# Fitting a nanobody to LolD

How do you cover a greasy patch that has charges beside it? This site on lipoprotein-releasing system ATP-binding protein LolD 1, from Rhodopseudomonas palustris, mixes aromatic and aliphatic side chains with arginines and loop backbone. A binder has to bury the nonpolar surface without stranding the polar groups.

The target sequence is: MADVLKLDGIRKSYNVGTPVETEVLHGIDLTMQRGDFLALMGPSGSGKSTLLNIIGLLDRPTGGRLLINGEDTGQLSDSALTHLRGHAIGFVFQYHYLISAFTARENVMMPMLVDRGRPDAAMEKRADELLDRVGLSRWRNNSATNMSGGQQQRVAVARALAMDPDLVLADEPTGNLDTKSANDVFELMRQINRERGTTFLLVTHNDDLAERCDRIVRVVDGKIAG

The starting nanobody (VHH) is: EVQLLESGGGEVQPGGSLRLSCAASGFTFSKKWMSWYRQAPGKQREWVSTISNKGYGLYAESVKGRFTISRDNAKNTLYLQMSSLRAEDTAVYYCATMKPNSKYALVPEFIKYWGQGTLVTVKP

Predicted complex (target, then binder):
Amino acid sequence: MADVLKLDGIRKSYNVGTPVETEVLHGIDLTMQRGDFLALMGPSGSGKSTLLNIIGLLDRPTGGRLLINGEDTGQLSDSALTHLRGHAIGFVFQYHYLISAFTARENVMMPMLVDRGRPDAAMEKRADELLDRVGLSRWRNNSATNMSGGQQQRVAVARALAMDPDLVLADEPTGNLDTKSANDVFELMRQINRERGTTFLLVTHNDDLAERCDRIVRVVDGKIAG
Amino acid sequence: EVQLLESGGGEVQPGGSLRLSCAASGFTFSKKWMSWYRQAPGKQREWVSTISNKGYGLYAESVKGRFTISRDNAKNTLYLQMSSLRAEDTAVYYCATMKPNSKYALVPEFIKYWGQGTLVTVKP
């Protein structure tokens, strides 16, 4: 079975071809298999954010190969890359980014609506199933503004799963939550990983949460450290 | 280079109508979701409406039934037909699309390209 994620010598430079050209990633190798629950850590300025953007297909590397389910993303047009990002990668951000005018159900449906262009009954059923999975069946018709921060983040987790992605990138997903809510959202993601085999890459500075992941990967000065 | 140019704003009496246009270039318009946002004085920019690449419109609750979003892919133009206008609709209206076209098209932090805006004033 192909790796879900493979970085092979990934390099990233900014301002290429100018006097201020700067290389931020200096040959990153990283592999994730289906079902992995991995913490990514590193100090400010380490290249962690640059690496996350490359893995999320939000930016291209300047060298090396990035493979998603064995597909070399360097061979893809911008249009194909956008399609891959929409299908293969789910995102959970520090701030939930729910659409305040939308119900929980409508927010969870958004990735499917972007992909298919029109609503249908299958999308509604999928959104309801995902909301049930995150413990929010009773709130499916609530607007985002009528939910707690922990509930809003649970909706964001459900939304991240809408397209049945190969990999969920969670960027400080509990960073704006109190301690109890942060633990509850972390345990939700861990439960989804264990019960459904969903692969997670968790970016966090929280040592306690990182220690509860399958492994920790540290980025220091543009390289993987120990 | 992506360019978005809004037009059609102006002054209108309560209950009146306006049609906004947004001329788009620099990308494959027919494959992209397009949005209207607005910003009233002293307030944050808020989502108004979005149209899918297949013509399905989504609307903020405050404008449902009064505004209609549409697109003409042959002319690379986005439209917003506004009717039953109210004082609370007074704002600068912005046309928007993302770079890249992604599942987060309605999230302001992922909108890369904005037009310059067109002012709509609904008289008291």

Residues are numbered sequentially along each chain, not by an antibody scheme. All structures and outcomes here are computed predictions, and real binding may differ.

## Round 1: P100Y and K103P

With P100Y and K103P, both in the binder's CDR3 loop, predicted binding is greatly improved. The starting design cannot be placed reliably on the target, but now Y100 lies against target R85, and P103 meets the target's helical M110, P111 and V114.

An aromatic ring suits the flat face of an arginine, and proline offers a compact nonpolar surface. Since the mutations arrive together, neither can take sole credit. Both are carried forward.

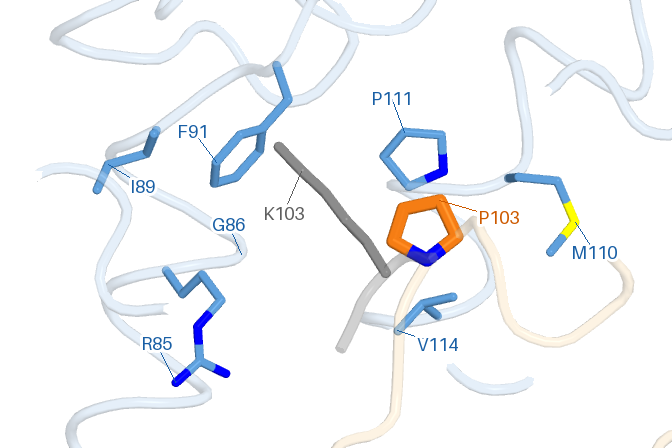
K103P is shown with the old side chain in gray, the new one in orange and target residues, including M110, P111 and V114, in blue. Dashes in these pictures mark polar contacts in a single prediction; the description keeps to bonds found in a majority of the models.

## Round 2: L106Y

L106Y, in CDR3, leaves predicted binding essentially unchanged. Leucine touches target I99 and F102. Tyrosine keeps I99, trades F102 for M110, and hydrogen bonds to the target's R159 and Y97 backbone. The new bonds may only repay the cost of taking polar groups out of water. Leucine stays.

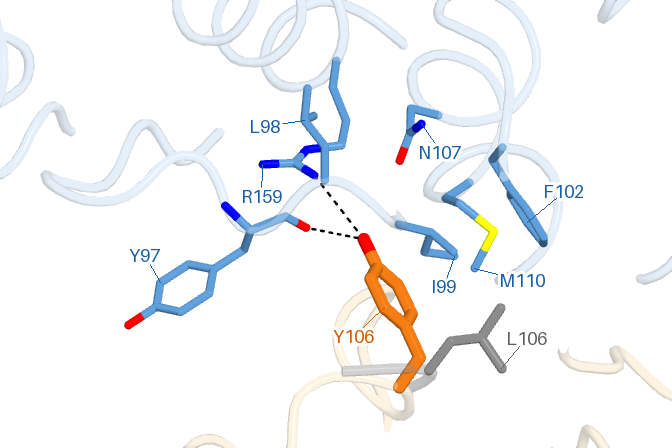
L106Y is shown among target residues including Y97, I99, F102, M110 and R159.

## Round 3: L106I

L106I is strongly disfavored by the calculation. Isoleucine holds on to target I99 but loses F102, and the binder's CDR2 loop gives up contacts with target R118 and L113. Branching next to the backbone may fit this spot poorly, even though the side chain is just as greasy. The mutation is dropped.

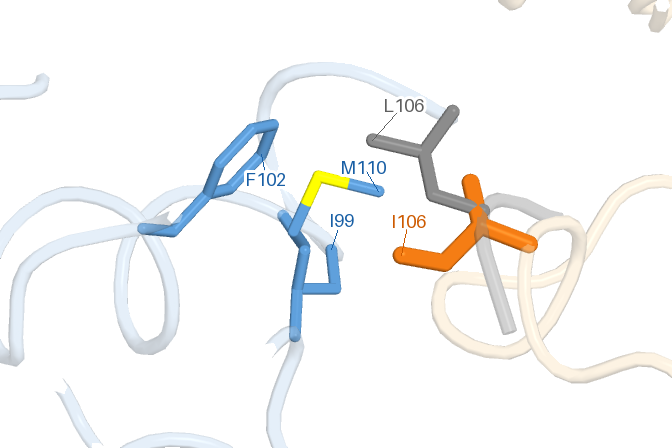
L106I is shown with target I99, F102 and M110.

## Round 4: P103M

P103M is inferior by the score to the best design so far. Methionine still touches target M110 and P111, but reaches R159 in place of V114. A long, flexible, nonpolar chain may be a poorer fit here than a compact ring, and new contacts elsewhere do not compensate. Proline remains.

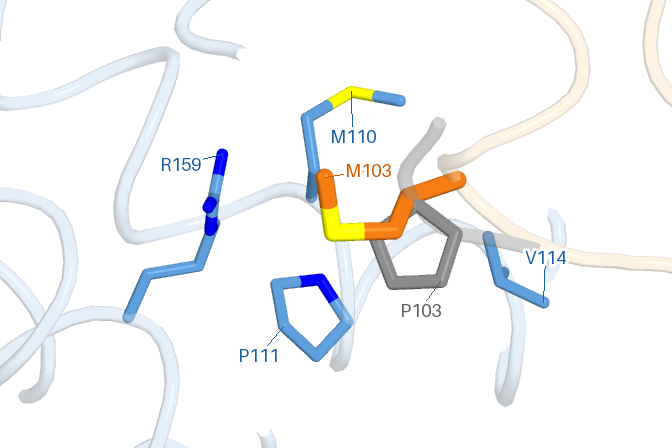
P103M appears beside target M110, P111, V114 and R159.

## Round 5: K54A and Y56H

Together, K54A and Y56H in CDR2 reduce predicted binding. Alanine lacks the lysine's hydrogen bond to the backbone of target R116, though its own backbone still bonds to target R118. Histidine keeps the tyrosine's contacts with target L113 and P119 but loses R118. Either mutation could be responsible, and neither is kept.

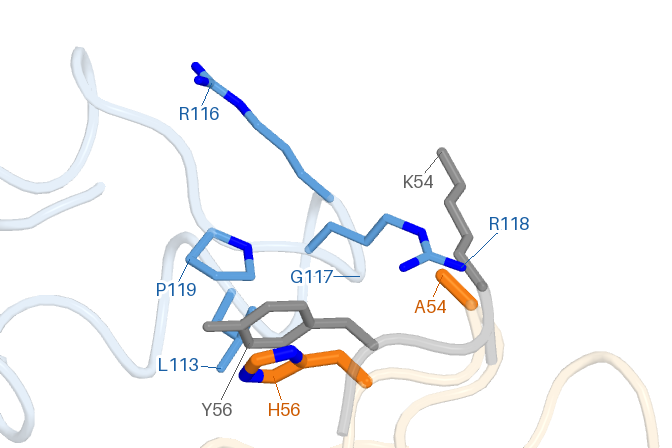
K54A and Y56H are shown with target L113 and R116 through P119.

## Round 6: K54E

The calculation disfavors K54E. Glutamate might seem a natural partner for the target's arginines, yet it lies against G117 and R118 without forming a salt bridge, and the bond to the R116 backbone disappears. Binder L58, P103 and F110 also shed contacts, while others form. An acid left unpaired at the interface is one plausible cost, and lysine stays.

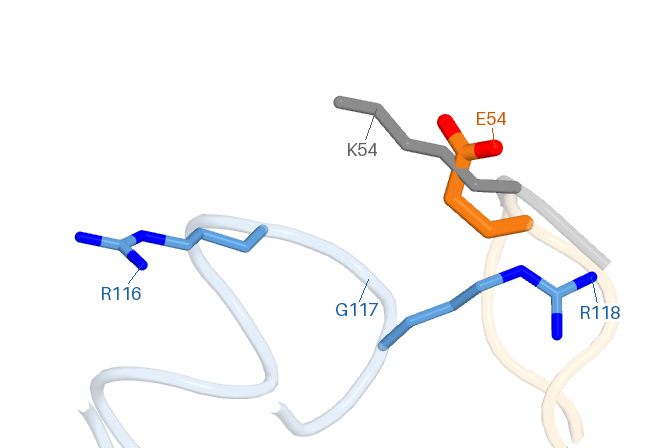
K54E is shown next to target R116, G117 and R118.

## Round 7: Y100G

Y100G slightly reduces predicted binding. Where the ring rests on target R85, glycine only grazes T82 and R85. The backbone of neighboring binder N101 picks up a hydrogen bond to that arginine, which may soften the loss of so large a side chain. Tyrosine is retained.

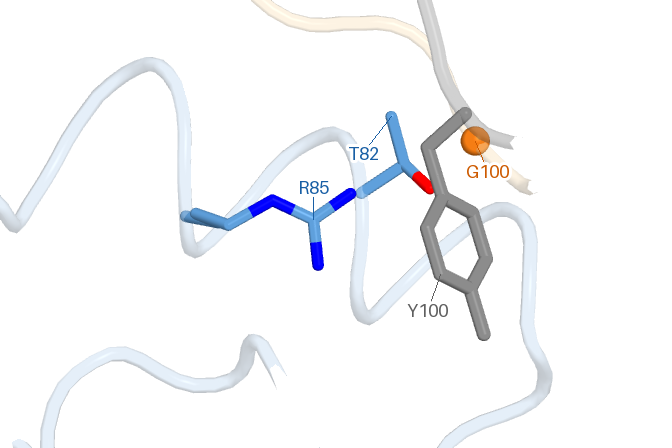
Y100G appears with target T82 and R85.

## Round 8: K54L

Predicted binding is about the same with K54L. Like alanine and glutamate, leucine lies against target G117 and R118 and gives up the bond to the R116 backbone. That bond therefore looks dispensable, which suggests that glutamate's trouble is its charge. With no clear gain, K54 stays.

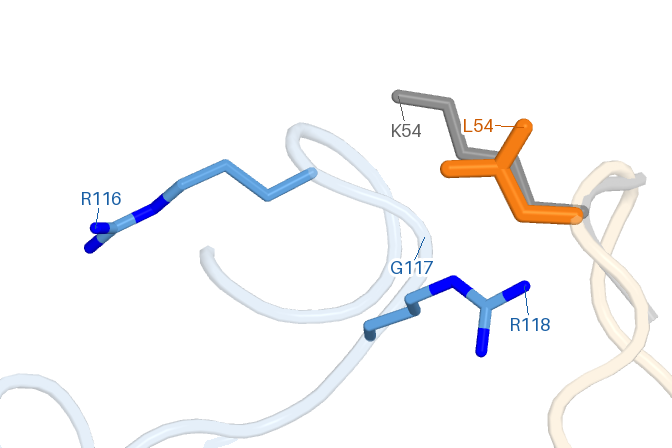
K54L is shown alongside target R116, G117 and R118.

## Round 9: G55S

G55S, in CDR2, is slightly superior by the score. Both glycine and serine only brush target R118, so the contacts do not explain the gain. Serine may restrain the loop a little, since it allows fewer backbone conformations. The mutation joins the best design so far.

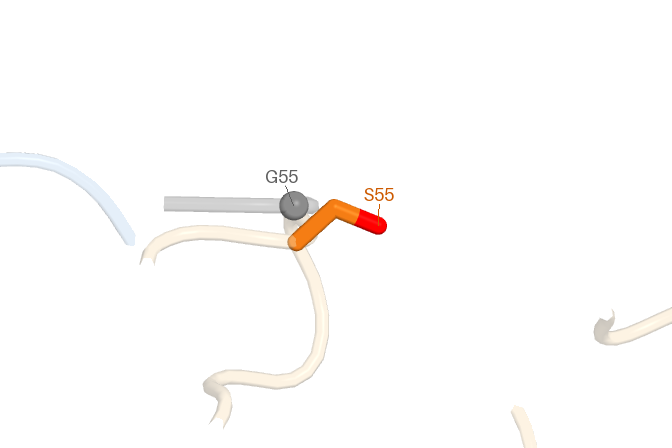
G55S is shown with no target residue near enough to draw.

## Round 10: K31T

K31T, in CDR1, makes no real difference to predicted binding. Lysine has only a glancing contact with target S79, and threonine has no consistent partner. Contacts elsewhere are both gained and lost. The position appears peripheral, and the mutation is not kept.

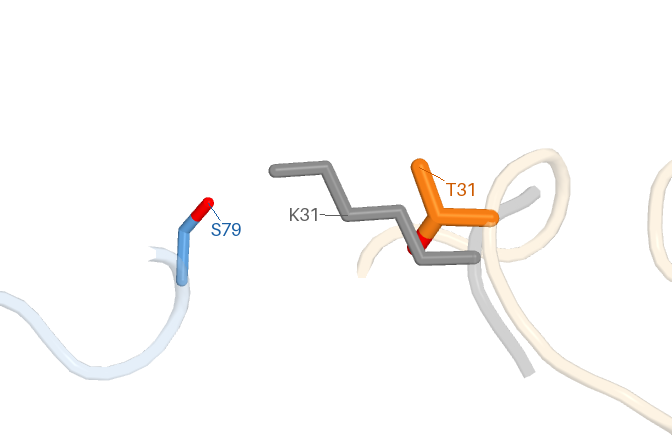
K31T is shown with target S79.

## Round 11: M98N and L106Y

Combining M98N and L106Y in CDR3 sharply reduces predicted binding. Neither residue at binder position 98 touches the target consistently. Y106 again trades target F102 for M110 and bonds to R159, but this time misses the Y97 backbone. The nanobody shifts, with W33 leaving target M110 and L113, and S52 losing its bond to target G117.

Because L106Y alone is neutral in round 2, suspicion falls on M98N or the combination. Perhaps methionine supports the loop's shape. Both mutations are discarded.

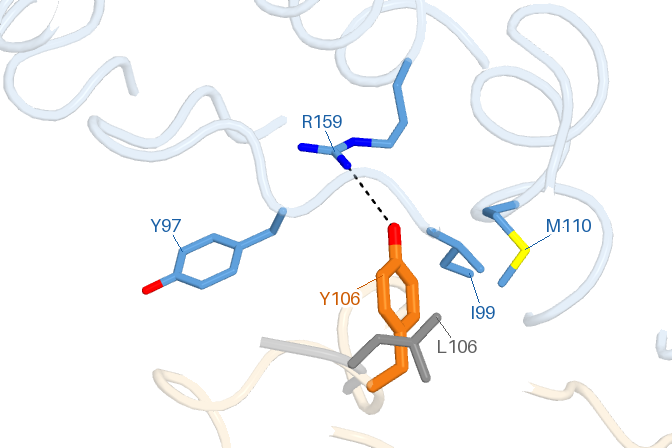
L106Y is shown near target Y97, I99, M110 and R159, with the old binder laid onto the new pose.

## Round 12: L106H

L106H is strongly favored by the calculation. Histidine keeps leucine's contact with target I99, lets go of F102 and hydrogen bonds to the Y97 backbone. Around it, binder W47, L58 and F110 gain contacts with target I99, M110 and F93, respectively.

Tyrosine reaches the same backbone in round 2 without benefit, so the bond alone is unlikely to be the explanation. The smaller ring may supply it while letting the surrounding surfaces settle together. H106 is carried forward.

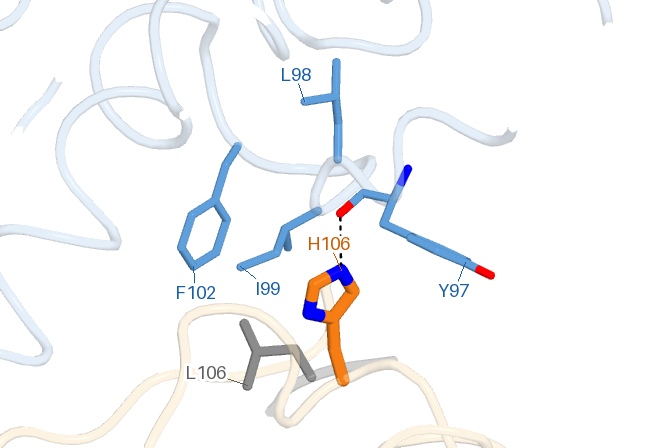
L106H is shown with target Y97, L98, I99 and F102.

## Round 13: Y100W and Y104W

With Y100W and Y104W in CDR3, predicted binding holds level. W100 keeps target R85 and adds the target's own L58, while W104 keeps target F93 and swaps Y97 for F91. The larger rings bring no net advantage, though opposing effects could be cancelling. Both tyrosines stay.

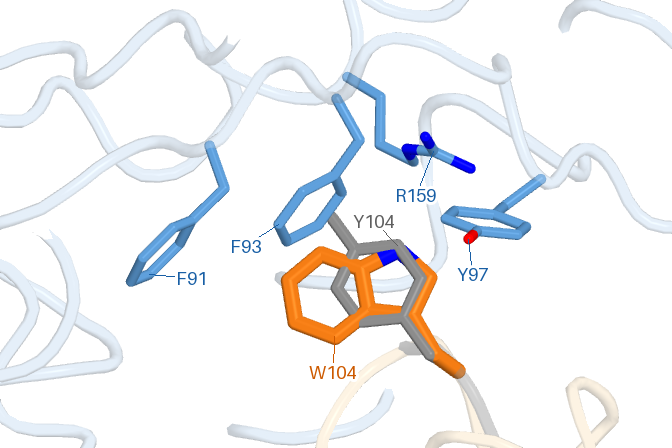
Y104W appears among target F91, F93, Y97 and R159.

## Round 14: V107I

The calculation is indifferent to V107I in CDR3. Both side chains rest against target Y97, and the extra carbon finds no new partner. Valine is kept.

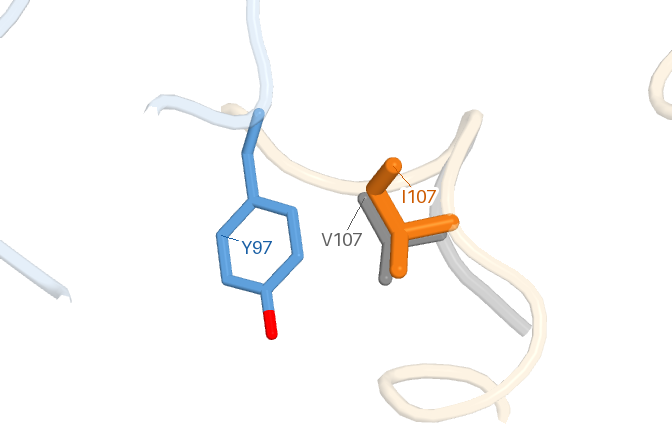
V107I is shown beside target Y97.

## Round 15: P103E

P103E leaves predicted binding roughly unchanged. Glutamate touches target M110 and P111, presumably through its nonpolar stem, and loses V114. Methionine loses that contact too and fares worse in an earlier design, so neither V114 nor proline's rigidity seems essential. The contacts do not explain why a charge is tolerated here. Proline stays.

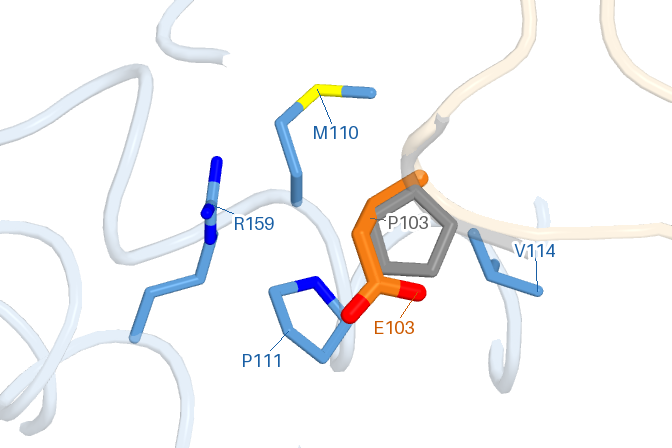
P103E is shown with target M110, P111, V114 and R159.

## What this target wants

The best design overall comes from round 12 and carries G55S, P100Y, K103P and L106H. It is far superior to the start by the score, and its interface is predicted with confidence.

Its sequence is: EVQLLESGGGEVQPGGSLRLSCAASGFTFSKKWMSWYRQAPGKQREWVSTISNKSYGLYAESVKGRFTISRDNAKNTLYLQMSSLRAEDTAVYYCATMKYNSPYAHVPEFIKYWGQGTLVTVKP

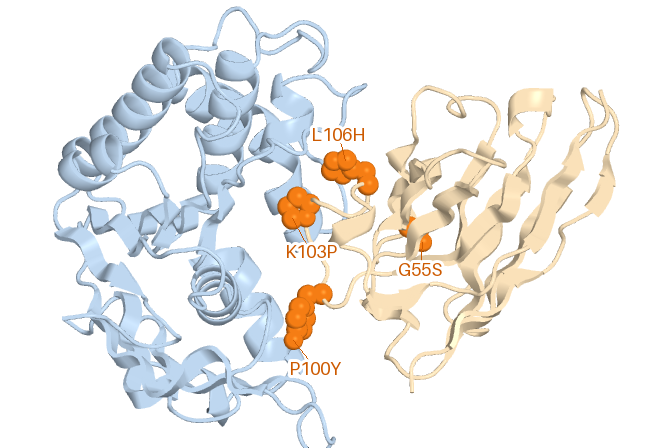
The final complex has the target in pale blue, the binder in pale orange and the side chains that differ from the start as orange spheres.

The predictions favor broad nonpolar coverage. Binder W33, Y56, L58 and P103 share the target's helical patch around M110, L113 and V114. Binder Y104, V107 and F110 cover the target's aromatic pair, F93 and Y97, while framework W47 and E61 meet target I99 and A101. In CDR2, S52 bonds to the backbone of target G117, and the K54 backbone bonds to target R118.

The clearest single preference is for histidine at binder position 106, a modest polar ring that combines packing with a bond to the target's backbone. The calculation also mildly favors an aromatic ring at 100 and serine at 55, each over glycine. It accepts proline or glutamate at 103, and lysine or leucine at 54.

The predictions argue against isoleucine at 106, methionine at 103 and glutamate at 54, as well as the pairs K54A with Y56H and M98N with L106Y. In these models, a greasy neighborhood does not welcome every greasy side chain, and a nearby arginine is not reason enough to add an acid.